User: The target is phosphopantetheine adenylyltransferase from Stenotrophomonas maltophilia.

Target sequence: MTVANRRIAVYPGTFDPITNGHIDLVSRAAPLFEKVVVGVAQSPSKGPALPLEQRVQLARGALGHHGNVEVIGFDTLLAHFVRSVQGGVLLRGLRAVSDFEYEFQMASMNRHLIPEVETLFLTPAEQHSFISSSLVREIARLGGDVSGFVPAAVLEALRKVREAKAAQS

Starting nanobody, numbered sequentially along its chain: QWQLVESGGGLVQAGGSLRLSCTASGFDIRYNEMGWYRQTAGNEREWVAFIALGGTTIYADSVKGRFTISRDNAKNTVYLQMNSLKPEDTAVYYCAAFDPRIDRISWGQGTPVTVSS

Modelled complex:
């Protein structure tokens, strides 16, 4: 069960929420691999705005048209998750020079922790304006319009979070 | 490490213009999402404008068509051009930077703007 398959790519993240940038990365990765596993991390220390189960379902809705993409939630260490799905490639997005330094350090660390797995970086498509999940959450919290950056189902989910918090006032 | 210093606030008559500046140190603004907020006494900070990494700008409805966010990468500075100012634009204006490493917003100290009628 320790055999890494280089035709299986794993794309891990919190996806709180999944954005058009994430979807673009998967759409460009899907034709390159036999299988792409989108790993949705529990991330309890980050205090996600959306529960894990909802983040998984939103990602499945956004990515379900790809025949070779599977979305799986996980609450274990990343190395354990990658091995559990026989991943041989770890996919990361690279948005900026400052991302490169952080991502290079993480890739170097992962080489020690899961030496059988290669890290590959994809850059964003030029035409997508890149807005982080953090900024999406902030604009939505303040009642702003993020419809250009996320799928409609995500927009509705964020609206419900805002409405629930207002009712608790 | 990250520091944001706002300037350019002051007193202006209704219908006038001001340009706010926010100079960053400790990071490169071209690779970070940047924005402006404002706050009046007794209220929560409200969003004014954001500029995304690719240069897309996003504005609150109350300022669309009157305010423009922009950046000068050579000076590591973000601007807010405020035109057709109204008394309701009176607030302390804060520069914000989104730090993707810690998923948090870094704030400046604020620059006060007063629009008199």
């Amino acid at each position: 069960m320790t055999v890494a398959n280089r035709r299986i790519a794993v794309y891990p993240g919190t996806f709180d929420p999944i954005t058009n940038g994430h979807i673009d990365l998967v759409s460009r990765a899907a034709p390159l691999f036999e299988k792409v596993v989108v790993g949705v991390a529990q991330s309890p220390s980050k205090g996600p705005a959306l529960p894990l189960e909802q983040r998984v379902q939103l990602a499945r809705g956004a990515l379900g048209h790809h025949g070779n993409v599977e979305v799986i939630g996980f609450d274990t260490l990343l190395a354990h998750f990658v091995r559990s799905v026989q991943g041989g490639v770890l996919l990361r997005g690279l948005r900026a020079v400052s991302d490169f330094e952080y991502e290079f350090q993480m890739a170097s660390m992962n080489r020690h922790l899961i030496p059988e797995v290669e890290t590959l970086f994809l850059t964003p498509a030029e035409q997508h304006s890149f807005i982080s999940s953090s900024l999406v959450r902030e604009i939505a919290r303040l009642g702003g319009d993020v419809s250009g950056f996320v799928p409609a189902a995500v927009l509705e989910a964020l609206r419900k979070v805002r409405e629930a918090k207002a009712a608790q006032s | 490490q990250w520091q944001l210093v706002e300037s350019g606030g002051g007193l202006v008559q209704a219908g006038g213009s001001l340009r706010l500046s926010c100079t960053a140190s400790g990071f490169d603004i071209r690779y970070n999402e940047m924005g402006w907020y404002r706050q009046t006494a007794g209220n929560e900070r409200e969003w004014v404008a954001f500029i995304a990494l690719g240069g897309t700008t996003i504005y609150a409805d109350s300022v669309k068509g009157r305010f423009t966010i922009s950046r000068d990468n050579a000076k590591n500075t973000v601007y807010l051009q405020m035109n057709s100012l109204k008394p309701e634009d009176t607030a302390v204006y804060y520069c914000a930077a989104f730090d993707p490493r810690i998923d948090r917003i870094s704030w400046g100290q604020g620059t006060p703007v007063t629009v008199s009628s």

Expert: All structures and outcomes here are computed predictions, not measurements.

User: What happens with binder edits Leu53 to Ile, Thr56 to Ile and Phe98 to Asn?

Expert: On the target, Arg95 touches the leucine, Ser129 and Phe149 the threonine, and Leu135 and Glu138 the phenylalanine. The mutant scores far below its parent, the starting design. No reliable complex emerges; losing the threonine's hydrogen bond to Ser129 or the phenylalanine's hydrophobic packing could be responsible.

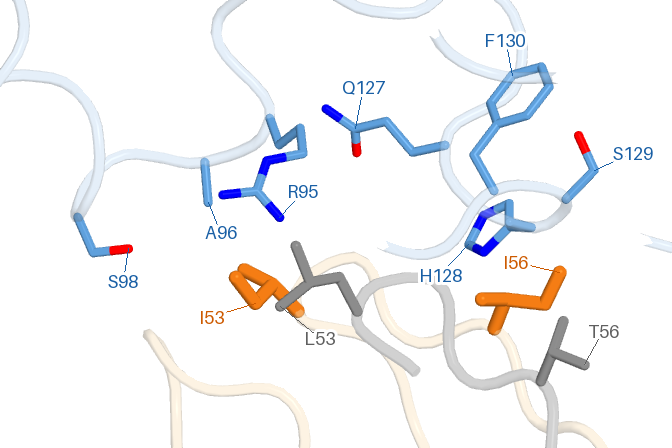
Thr56 to Ile and Leu53 to Ile near target Arg95 and Ser129, with old side chains gray, new ones orange and target residues blue. Throughout, dashed lines are the polar contacts of just the one model drawn; the discussion ignores those that don't recur across predictions.

User: What about Tyr31 to Ile with Asp103 to Ile?

Expert: Binder Tyr31 rests against target Val97, while Asp103 hydrogen-bonds to target Ser134 and forms a salt bridge with Arg137. The pair is expected to hurt badly. The binder's placement becomes uncertain, perhaps because isoleucine cannot replace that salt bridge.

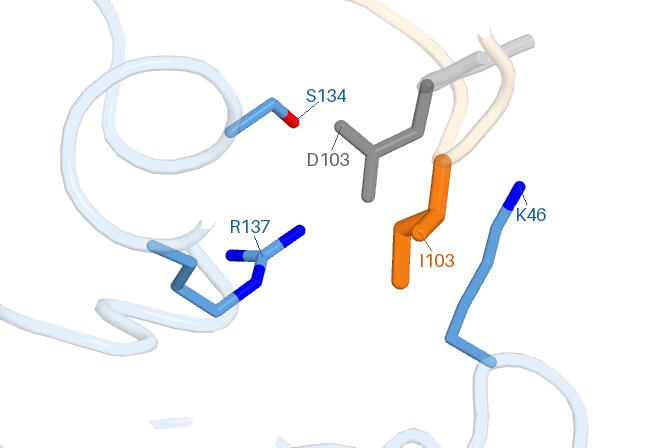
Asp103 to Ile beside target Ser134 and Arg137.

User: And Phe50 to Tyr with Phe98 to Trp?

Expert: Both phenylalanines touch target Leu135, the first also reaching Ile139 and the second Glu138. The predicted effect is strongly negative. There is no dependable pose to inspect, but larger, more polar side chains may fit this helix poorly.

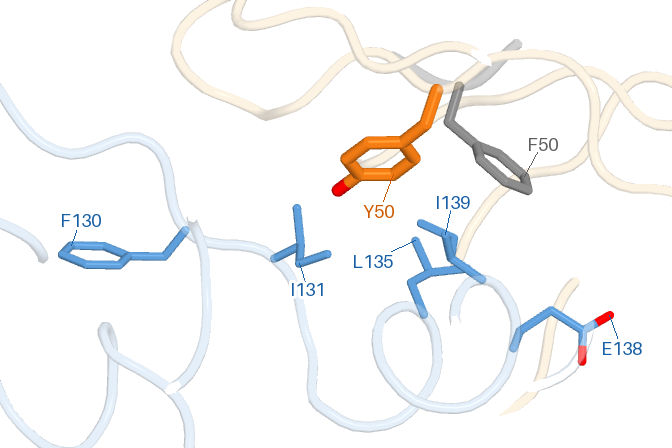
Phe50 to Tyr beside target Leu135 and Ile139.

User: How does Tyr31 to Phe fare?

Expert: The tyrosine touches target Val97. Removing its hydroxyl is predicted to be neutral, so the parent stays. Phenylalanine meets target Ala96 and Val97, suggesting the hydroxyl is dispensable.

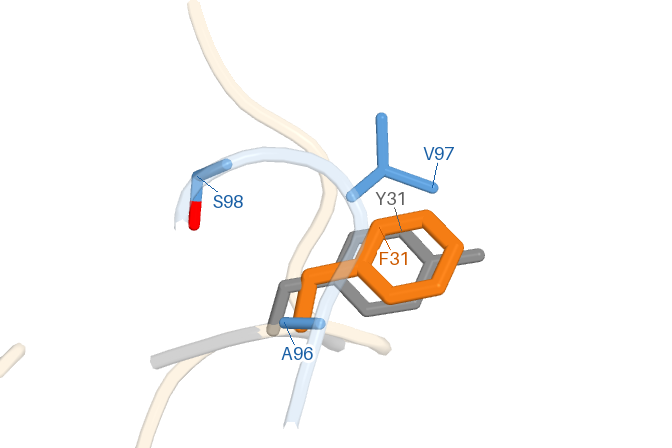
Tyr31 to Phe beside target Ala96 and Val97.

User: And Tyr31 to Arg?

Expert: This replaces the ring lying against target Val97. The mutant scores above the parent and takes its place. Arginine contacts target Ser98 and forms a salt bridge with Glu101, a charge pairing that probably explains the gain. Elsewhere, binder Ala52 reaches target Ile131, while binder Ile105 loosens from target Glu138.

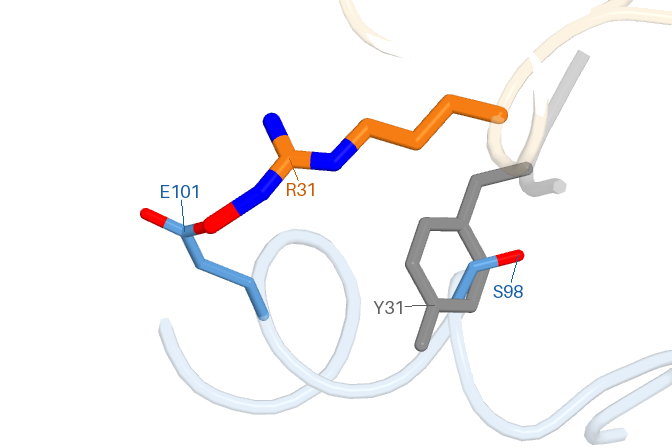
Tyr31 to Arg near target Ser98 and Glu101, with the old binder superimposed on the new pose.

User: What about Glu33 to Phe, Phe50 to Val and Ala52 to Met?

Expert: Binder Glu33 hydrogen-bonds to target Ser132, Phe50 covers target Leu135 and Ile139, and Ala52 meets target Ile131. Together the edits are predicted to be highly deleterious. No credible docking remains, with lost hydrogen bonds and crowding both plausible causes.

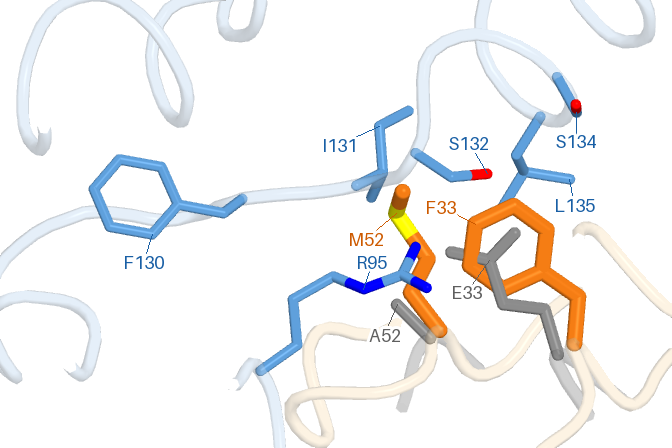
Glu33 to Phe and Ala52 to Met near target Ile131 and Ser132, overlaid on the parent's pose.

User: And Arg31 to Asn, Ile58 to Tyr and Pro100 to Lys?

Expert: The arginine pairs with target Glu101, the isoleucine touches target Ile131, Ile139 and Phe149, and the proline meets target Ser132 while its backbone bonds to Ser134. This mutant scores far below the parent. Its pose is unresolved; the missing salt bridge or disturbed hydrophobic packing may contribute.

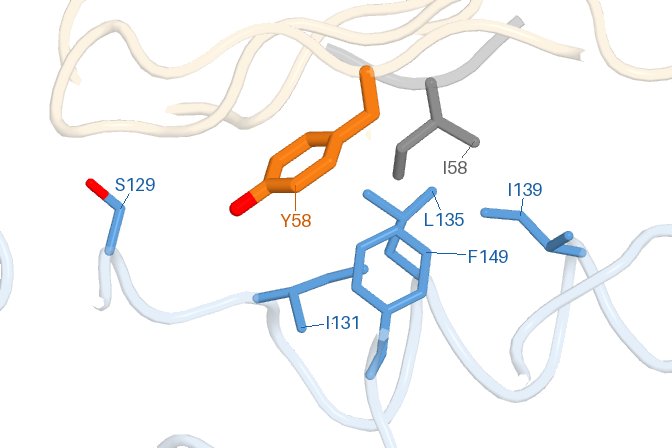
Ile58 to Tyr among target Ile131, Ile139 and Phe149.

User: What does Ile105 to Leu do?

Expert: Binder Ile105 only grazes target Glu138. The mutant is expected to be a much weaker binder. It has no reliable placement, which that faint contact does not explain.

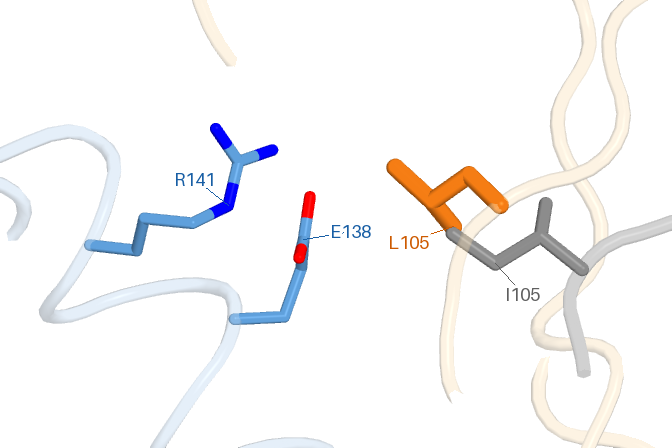
Ile105 to Leu near target Glu138 and Arg141.

User: How about Glu33 to Asp, Leu53 to Ile and Phe98 to Leu?

Expert: The glutamate bonds to target Ser132, the leucine brushes target Arg95 and Ala96, and the phenylalanine lies against target Ser134, Leu135 and Glu138. The predicted effect is strongly positive, making this the new parent. Asp33 keeps a bond to target Ser132, Ile53 settles against target Arg95, and Leu98 retains target Leu135 and Glu138. Binder Thr56 gains packing with target His128, though binder Asp103 loses its hydrogen bond. Smaller side chains may seat the binder better, but no single edit can be credited.

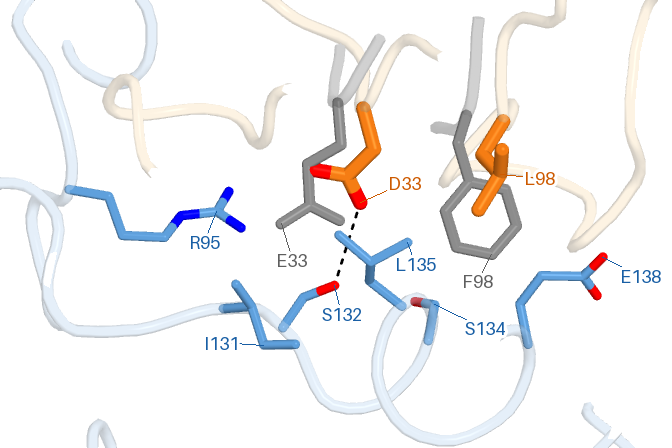
Glu33 to Asp and Phe98 to Leu near target Ser132, Leu135 and Glu138.

User: And Ala52 to Val?

Expert: Binder Ala52 sits against target Ile131. The edit is expected to hurt greatly. Valine only skims target Phe130, Ile131 and Leu135, and binder Trp47, Phe50 and Thr56 lose contacts. Its branched side chain probably wedges the surfaces apart.

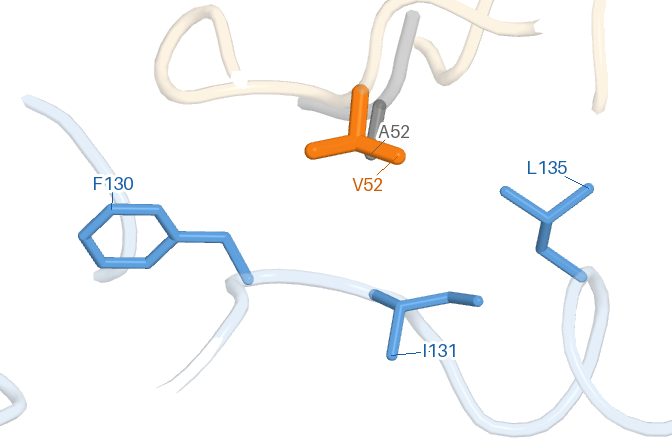
Ala52 to Val beside target Phe130, Ile131 and Leu135.

User: What about Ile53 to Leu with Gly54 to Asn?

Expert: The isoleucine contacts target Arg95, and the glycine lightly touches target Arg95, Ala96, Gln127 and His128. The mutant scores below the parent. Asn54 bonds to the backbone of target Phe130, but Leu53 makes only glancing contact and binder Thr56 lets go of target His128. Those losses seem to outweigh the new bond.

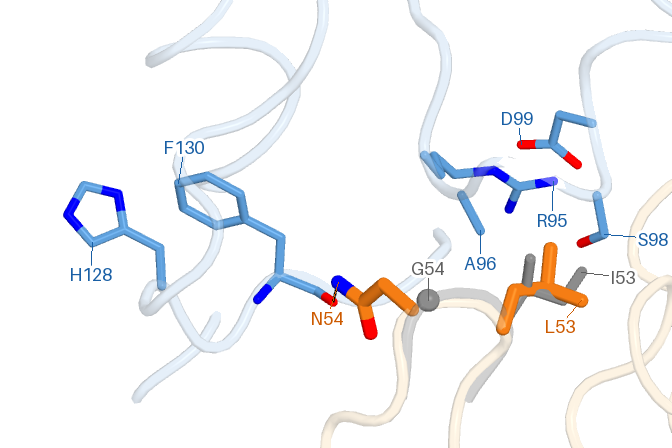
Ile53 to Leu and Gly54 to Asn near target Arg95, His128 and Phe130.

User: And Phe50 to Trp with Thr56 to Ser?

Expert: Binder Phe50 covers target Leu135 and Ile139; Thr56 bonds to the target's loop backbone and touches its His128, Ile131 and Phe149. The pair is predicted to be deleterious. Tryptophan keeps the same partners, while serine adds backbone bonds but loses target Ile131 and Phe149. Threonine's methyl may matter, although tryptophan's bulk could also be responsible.

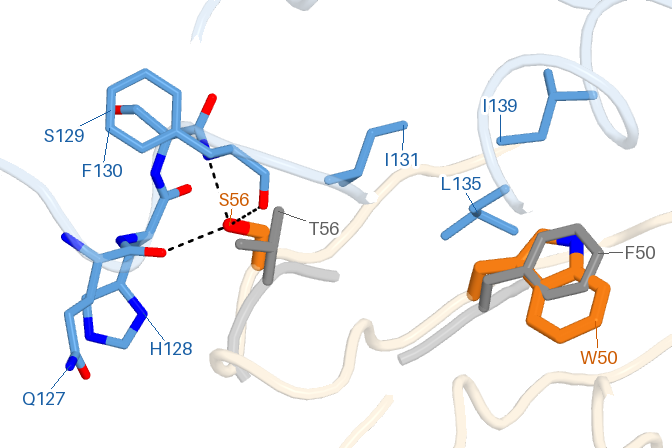
Phe50 to Trp and Thr56 to Ser near target His128, Ile131 and Leu135.

User: How does Phe50 to Val with Gly54 to Gln fare?

Expert: The ring spans target Leu135 and Ile139, and the glycine skirts the loops around target Arg95 and His128. A weaker binder is expected. Gln54 touches target Arg95 and bonds to His128 and Phe130, but Val50 misses target Ile139, and binder Tyr37 loses its bond to target Glu138. New polar contacts apparently cannot compensate.

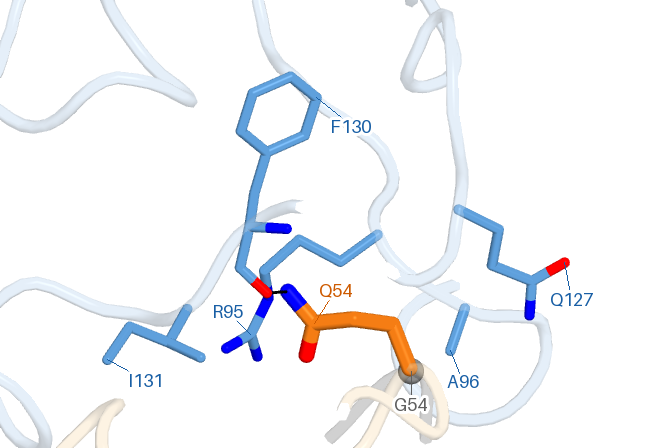
Gly54 to Gln near target Arg95 and Phe130.

User: What about Ala52 to Leu, Thr56 to Ser and Leu98 to Tyr?

Expert: The alanine meets target Ile131, the threonine grips that same loop, and the leucine touches target Leu135 and Glu138. This mutant scores far below the parent. No trustworthy complex forms; crowding at binder position 52 would fit the valine result, though any of the edits could contribute.

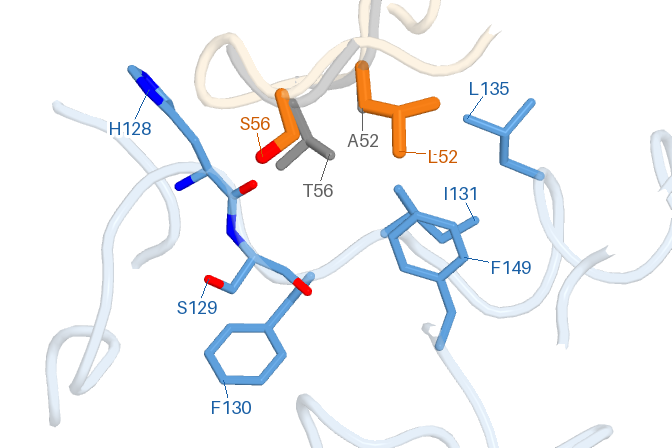
Ala52 to Leu and Thr56 to Ser near target His128 and Ile131, overlaid on the parent's pose.

User: And Ile102 to Thr with Ile105 to Lys?

Expert: Binder Ile102 has no lasting target contact, and Ile105 just brushes target Glu138. The pair is expected to help, and both edits are kept. Thr102 still has no steady partner, while Lys105 forms a salt bridge with target Glu138 despite the positive Arg141 nearby. Binder Asp103 also regains its bond to target Ser134. The salt bridge is a plausible reason, but neither edit is tested alone.

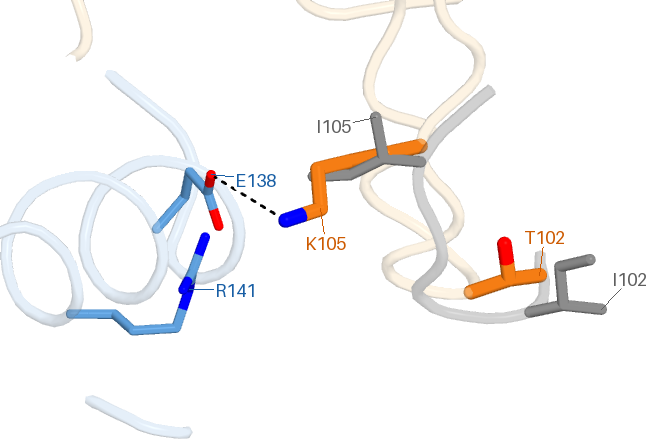
Ile102 to Thr and Ile105 to Lys, with target Glu138 and Arg141.

User: Which design comes out best overall?

Expert: That mutant, which scores far above the start. It carries Tyr31 to Arg, Glu33 to Asp, Leu53 to Ile, Phe98 to Leu, Ile102 to Thr and Ile105 to Lys.

Final sequence: QWQLVESGGGLVQAGGSLRLSCTASGFDIRRNDMGWYRQTAGNEREWVAFIAIGGTTIYADSVKGRFTISRDNAKNTVYLQMNSLKPEDTAVYYCAALDPRTDRKSWGQGTPVTVSS

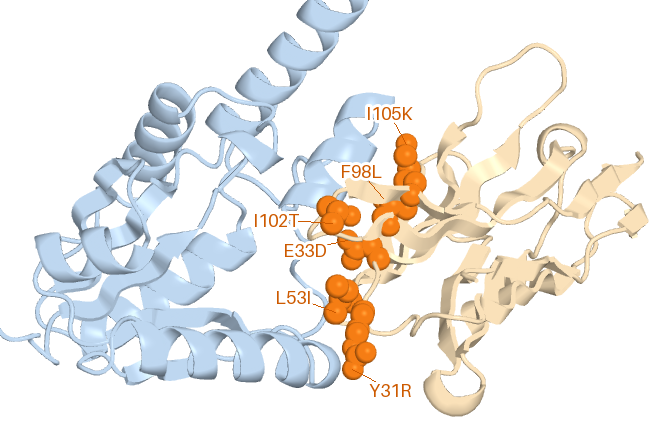
The final complex, with the target pale blue, the binder pale orange and changed side chains as orange spheres.

User: What does this target want from a binder?

Expert: The predictions favor a hydrophobic center, with binder Trp47, Phe50 and Ile58 covering target Leu135, Ile139, Leu142 and Phe149. Beside it, short polar side chains hold a target loop: binder Asp33 bonds to its Ser132, and binder Thr56 to its backbone from His128 to Phe130. Around these, they favor complementary charges, with binder Arg31, Asp103 and Lys105 facing target Glu101, Arg137 and Glu138 respectively, and binder Tyr37 also bonding to that last glutamate.

On the binder, they disfavor enlarging Ala52 or placing leucine at 105. Replacing Phe50 or Thr56, or putting Asn, Trp or Tyr at 98, also looks unfavorable, though that evidence comes only from combined edits. Extra hydrogen bonds do not appear worth the loss of existing packing.